The binder covers a patch of a beta-lactamase hydrolase-like protein from Aliiroseovarius: one face of a helix, mixing nonpolar and charged side chains, together with the start of another helix and the nearby polar loops.

Target sequence: MQTRKLDDTITVSHQIAIEDVQAIRDQGFTLLMCNRPDGEDPGQPNWADVQAAAEAVGLKTAFLPVSSREDAIAMREPFLVEMAAADGPVFAYCRTGTRCEILWTLSNS

Starting minibinder, 79 residues: MKKYDIKNLKIEQFESPREFRVYMMAAVGPSNLEEVMEALGLTEEEREELRRVYKSKNALDMEDFLERLYKELKRRKNQ

A model of the two together, with the target as the first chain:
């Protein structure tokens, strides 16, 4: 996994594999957030499959898809709700982590 | 997020393509896009494409273009 810790509350990442979910749980993350719409690339795991894997290991999930700058702006309030409700550090992913970081940046201004 | 002086914005102030993409997608919008393009010295072709991807509402196209743009601007600085 290619990850970047933005602060004590959130780490952002490139697209993960289903197999990575156990490692995310084992590293102490409490919420797996997906900011990537389904169907962007061939071979991309569907969110439903990632979510099922997370639930199987006791990892909470949130799906806040961002396909445009306007989506990121609109997702600020849901993002803040999820961050406030999280019981510990959050792991978020999209294709490259960029949209995750944009959402965090917009929400912390 | 780092504060940049748009009037004196230079590509070398970004340490990575990702830092550039985050700035362009988070801090740049309709009200300052033209000033940013002027400061970075974009060609007319590059400006037209950037305006297009901003209007497209397609983050993948924007990320892909900004990656290419970062590389081109860094290449120009080195020439």
């Amino acid at each position: 996994m290619q990850t970047r810790k933005l602060d004590d509350t959130i780490t952002v990442s490139h697209q993960i594999a289903i197999e990575d979910v156990q490692a995310i749980r084992d590293q102490g993350f409490t919420l797996l957030m997906c900011n990537r719409p389904d169907g962007e690339d061939p071979g991309q795991p569907n969110w439903a499959d990632v979510q099922a894997a997370a639930e199987a290991v006791g990892l909470k999930t949130a799906f806040l898809p961002v396909s445009s700058r306007e989506d990121a702006i609109a997702m600020r309030e849901p993002f803040l709700v999820e961050m406030a409700a999280a019981d510990g550090p959050v792991f978020a992913y999209c294709r490259t982590g960029t949209r995750c970081e944009i959402l965090w940046t917009l929400s912390n201004s | 997020m780092k504060k940049y002086d748009i009037k004196n914005l230079k590509i070398e102030q970004f340490e990575s393509p990702r830092e550039f993409r985050v700035y362009m997608m988070a801090a740049v919008g309709p009200s300052n896009l033209e000033e940013v393009m002027e400061a970075l010295g974009l060609t007319e072709e590059e400006r037209e494409e950037l305006r297009r991807v901003y209007k497209s509402k397609n983050a993948l196209d924007m990320e892909d273009f900004l990656e290419r743009l970062y590389k081109e601007l860094k290449r120009r600085k080195n020439q």

All structures and changes in binding here come from computation, with nothing measured.

At the start, binder helix 1 lies against target Thr98, Glu101, Ile102 and Thr105, and its backbone hydrogen bonds to target Arg69. Binder helix 4 pairs backbones with target Ser67 and forms salt bridges with target Arg95 and Arg99. Each candidate is made from, and compared with, the template, meaning the best design so far.

## Candidate 1: A27Y, E48K

Binder Ala27 in helix 1 and Glu48 in helix 3 have no stable contact with the target. When A27Y and E48K go into the binder, predicted affinity rises. Tyr27 rests on target Thr105, while Lys48 stays out of contact. The ring plausibly covers surface that alanine cannot reach, though neither edit is tested alone. Both enter the template.

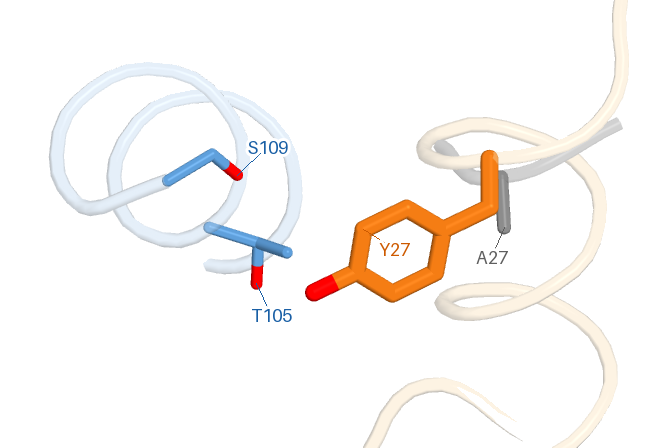
A27Y near target Thr105 and Ser109, with the old side chain in gray, the new one in orange and target residues in blue. These views use one predicted model apiece and draw its polar contacts as dashes; the text follows the consensus of the predictions, so the two can differ.

## Candidate 2: Y54E, N58D, A59F, E63K

Binder Tyr54 in helix 3 grazes target Arg69 and Glu70, and loop residue Asn58 grazes target Ser67 and Ser68. In helix 4, Ala59 pairs backbones with target Ser67, and Glu63 forms a salt bridge with target Arg99. The predicted consequence for complex formation is a large loss. No reliable binding pose emerges. Crowding by Phe59 or repulsion between Lys63 and the target's arginines could contribute, but the edits cannot be separated. The template stands.

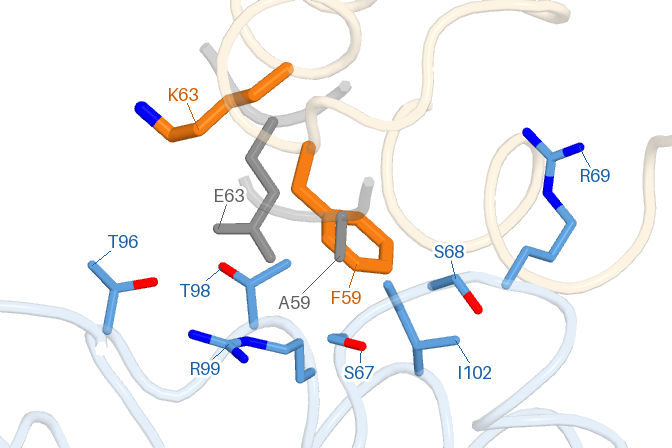
A59F and E63K, with target residues including Ser67, Ser68, Thr98 and Arg99.

## Candidate 3: R18A, R21Y

In binder helix 1, Arg18 forms a salt bridge with target Glu101 beside the target's like-charged Arg4, and Arg21 hydrogen bonds to target Thr98. If R18A and R21Y are introduced, the computed verdict is impaired binding. Tyr21 lies against target Thr98 and Ile102, but Ala18 only brushes Thr98, and binder Glu63 loses its bridge to target Arg99. Lost charge pairing may outweigh the new packing. Neither edit is kept.

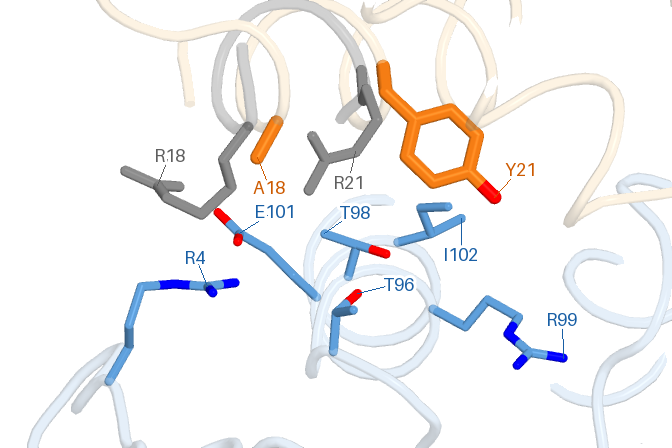
R18A and R21Y, with target residues including Arg4, Thr98, Glu101 and Ile102.

## Candidate 4: R21H

Binder Arg21, hydrogen bonded to target Thr98, now changes alone. The R21H variant is predicted to bind more tightly than the template. His21 settles against target Thr98 and Ile102, and binder Arg18 also reaches Thr98. A compact ring may fit this partly nonpolar spot better than a long, charged chain. This becomes the template.

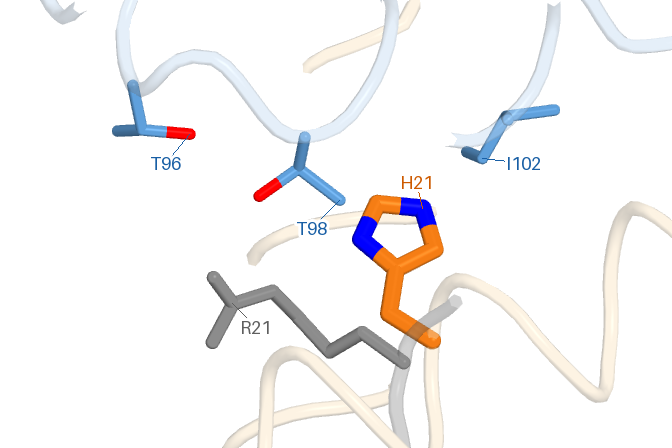
R21H with target Thr96, Thr98 and Ile102.

## Candidate 5: M62I

Binder Met62 in helix 4 makes no lasting target contact. For M62I, the modelled change in binding is an increase. Ile62 just skims target Ser67 and Ser68, and binder Tyr27 gains contact with target Ser109. The less flexible side chain may help seat helix 4, although such light contacts explain little. The edit carries forward.

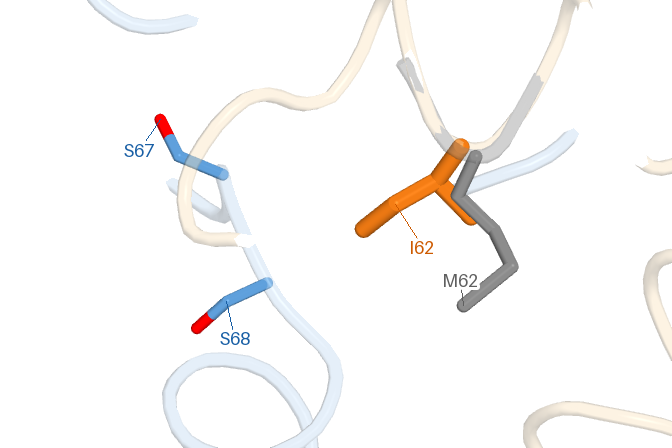
M62I with target Ser67 and Ser68.

## Candidate 6: A39K

Binder Ala39 sits in helix 2, off the interface. With A39K in the binder, predicted affinity holds about level. Lys39 also finds no target partner, which probably explains why the added charge matters little. The template keeps alanine.

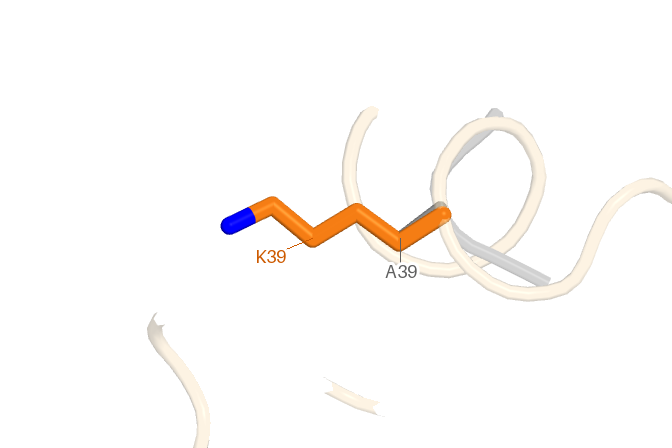
A39K, with no target residue near enough to draw.

## Candidate 7: K57P

Binder Lys57, in the loop before helix 4, lightly touches target Ser67 and Ser68. The consequence of K57P for complex formation is a large predicted loss. Pro57 touches the same serines, so its contacts do not explain the drop. Proline restricts the backbone and lacks an amide hydrogen, which may strain this loop. The template is unchanged.

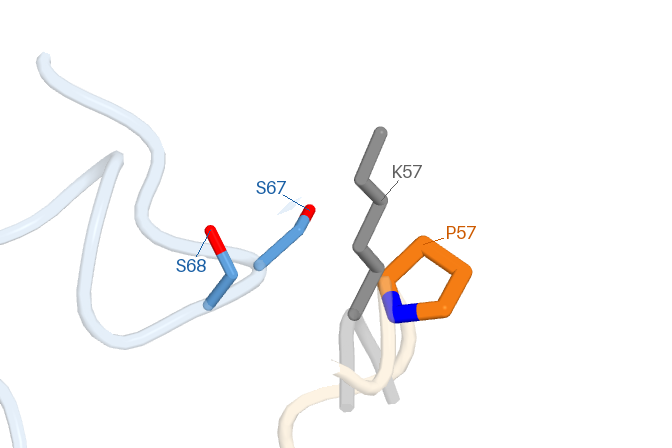
K57P with target Ser67 and Ser68.

## Candidate 8: K57P, K77A

The edit at binder Lys57, beside the target serines, is paired with one at Lys77, which lies in helix 4 without a target partner. If both are introduced, the predicted verdict is severe impairment. Pro57 grazes only target Ser67, and Ala77 makes no contact. Proline is the likely cause, given its effect alone. Both edits are dropped.

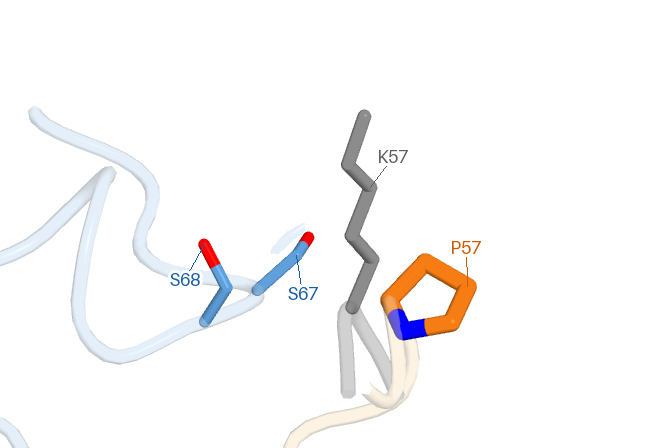
K57P in this candidate, beside target Ser67 and Ser68.

## Candidate 9: Y23F, N32Q, E35K, R47K

Binder Tyr23 in helix 1, Asn32 and Glu35 in helix 2, and Arg47 in helix 3 all lack stable target contacts. This variant is computed to bind more tightly than the template. The new side chains also stay off the target, but binder Tyr54 gains a hydrogen bond to target Arg69, and Ala26 meets target Ile102. Other contacts lapse, including binder Val28's backbone bond to Arg69. The benefit seems indirect and cannot be assigned to one edit. All four join the template.

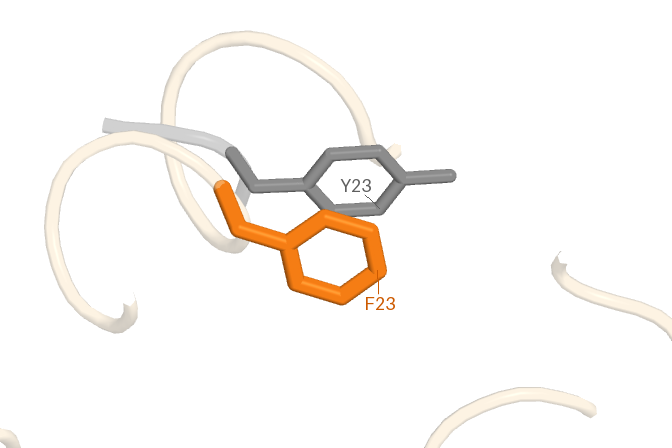
Y23F, with no target residue close enough to show.

## Candidate 10: H21A, Y27K, A39N, L60M

Binder His21 rests on target Thr98 and Tyr27 on target Thr105. Ala39 has no partner, and Leu60 in helix 4 skims target Glu40, Asp41 and Arg95. The computed change in binding is a decrease. Ala21 loses contact, Asn39 makes none, Lys27 hydrogen bonds to target Ser109, and Met60 leans on target Arg95. Removing the rings from helix 1 may cost more than the new contacts return. The template stays.

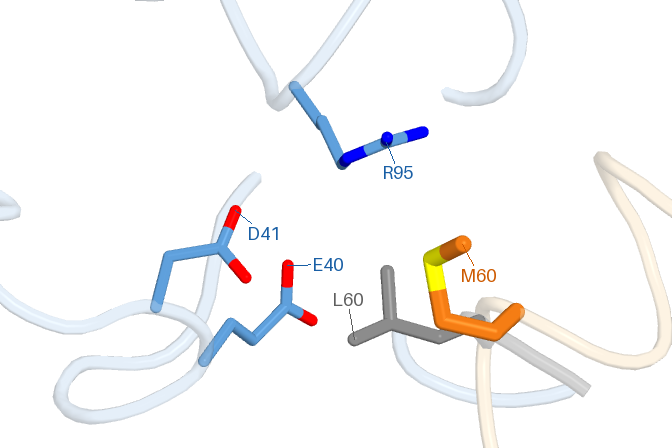
L60M with target Glu40, Asp41 and Arg95.

## Candidate 11: M25L, G29Y, Y54R, K57W

Binder Met25 in helix 1 and Tyr54 both lie against target Arg69 and hydrogen bond to it, Met25 through its backbone. Loop residue Gly29 grazes that arginine, and Lys57 now forms a salt bridge with target Glu70. When these edits go in, predicted affinity falls sharply. The binder has no dependable pose. Positive charge beside target Arg69, bulky loop rings and removal of the bridging lysine are all possible causes. Nothing carries forward.

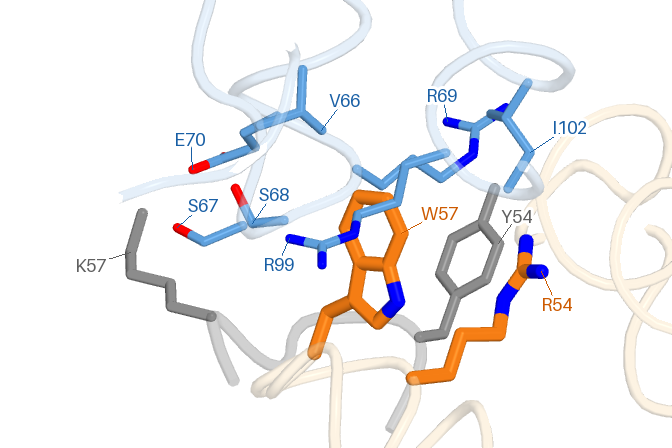
K57W and Y54R, with target residues including Ser68, Arg69 and Glu70.

## Candidate 12: M25V

Binder Met25 lies against target Ile102 as well as Arg69. For complex formation, M25V brings a predicted loss. Val25 keeps both partners and the backbone hydrogen bond, so the contacts offer little explanation. A short, branched side chain may fill the space less well, and valine is less suited to a helix. Methionine stays.

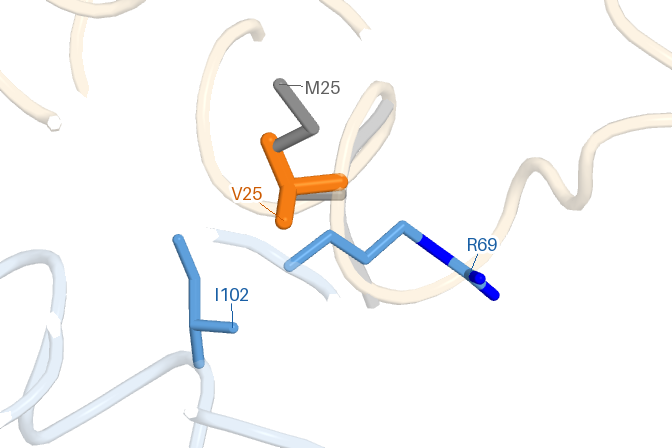
M25V with target Arg69 and Ile102.

## Candidate 13: E63D

In the current template, binder Glu63 forms a salt bridge with target Arg95. If E63D is introduced, the expected verdict is essentially unchanged binding. Asp63 keeps the bridge, suggesting that either acid can reach, although binder Arg18 loses its bridge to target Glu101. The template retains glutamate.

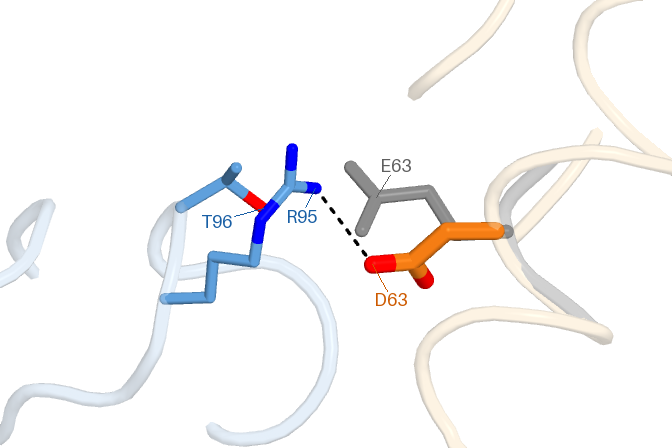
E63D with target Arg95 and Thr96.

## Candidate 14: H21A

Binder His21, resting on target Thr98, is the only residue edited. The H21A variant is predicted to bind far less tightly than the template. Ala21 has no stable contact, binder Ala26 leaves target Ile102, and Tyr54 loses its hydrogen bond to target Arg69. The ring probably helps seat the wider interface. Candidate 10 loses less with the same edit, so its other edits may partly compensate. Histidine stays.

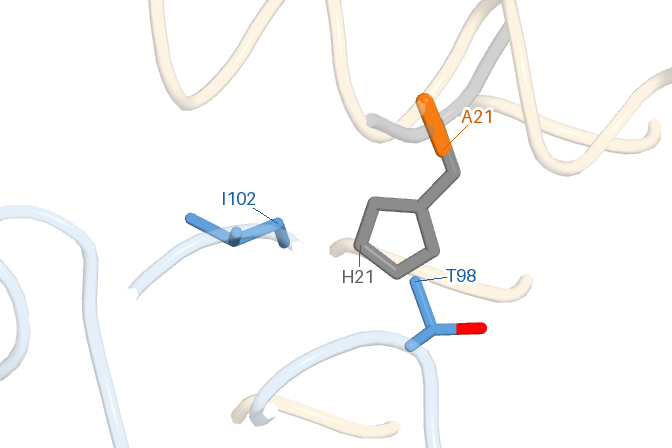
H21A with target Thr98 and Ile102.

## Candidate 15: V22I

Binder Val22 in helix 1 sits against target Glu101 and Ile102. For V22I, the modelled change in binding is negligible. Ile22 also reaches target Thr98, while binder Arg18 loses its bridge to Glu101, and these effects may cancel. The template keeps valine.

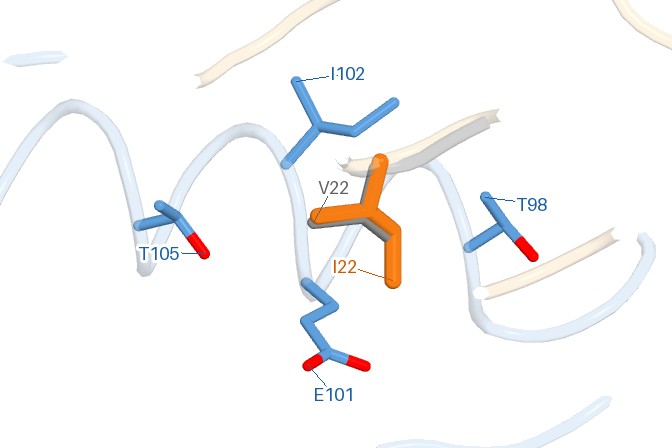
V22I with target Thr98, Glu101, Ile102 and Thr105.

## Candidate 16: A26M

Binder Ala26 in helix 1 nestles among target Ile102, Thr105 and Leu106. When A26M goes in, predicted affinity drops steeply. Met26 loses Ile102, binder Tyr27 comes off Thr105, and Tyr54 loses its hydrogen bond to target Arg69. The longer chain probably wedges the helices apart. The edit is discarded.

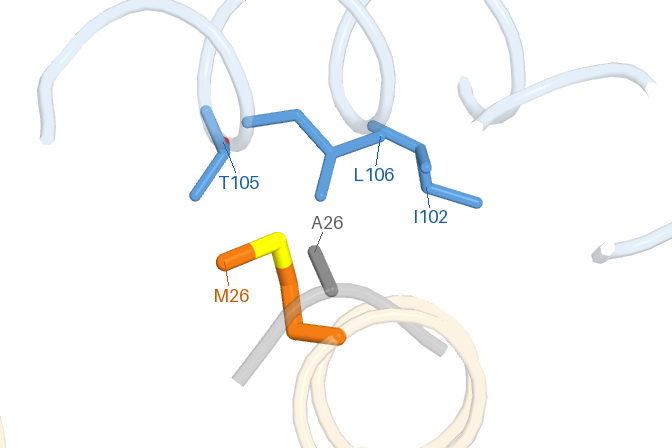
A26M with target Ile102, Thr105 and Leu106.

## The resulting design

Candidate 9 is the best overall, carrying R21H, Y23F, A27Y, N32Q, E35K, R47K, E48K and M62I. Its interface is modelled with confidence, and its predicted binding is far better than that of the starting design.

Final sequence: MKKYDIKNLKIEQFESPREFHVFMMAYVGPSQLEKVMEALGLTEEEKKELRRVYKSKNALDIEDFLERLYKELKRRKNQ

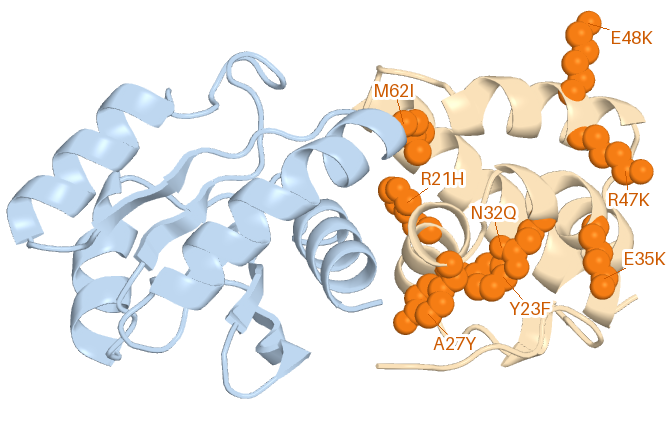
The whole final complex, with the target in pale blue, the binder in pale orange and side chains that differ from the start as orange spheres.

## What this target wants

The predictions favor a binder helix fitted closely to the target face from Thr98 to Leu106. On the binder, that means histidine at 21, valine or isoleucine at 22, methionine over valine at 25, and a small alanine at 26. Tyr27 against target Thr105 and Arg18 near target Glu101 also appear useful, though neither is tested alone.

Beside that helix, the favored design pairs binder Tyr54 with target Arg69, Lys57 with target Glu70, and the Ala59 backbone with target Ser67. Isoleucine is preferred to methionine at binder position 62, and either acid at 63 serves target Arg95. Edits outside the interface can also help as a group.

The predictions argue against trimming binder position 21 to alanine, adding bulk at 26 or placing proline at 57. They also disfavor combining large new rings with charge changes beside the target's stretch from Ser67 to Glu70.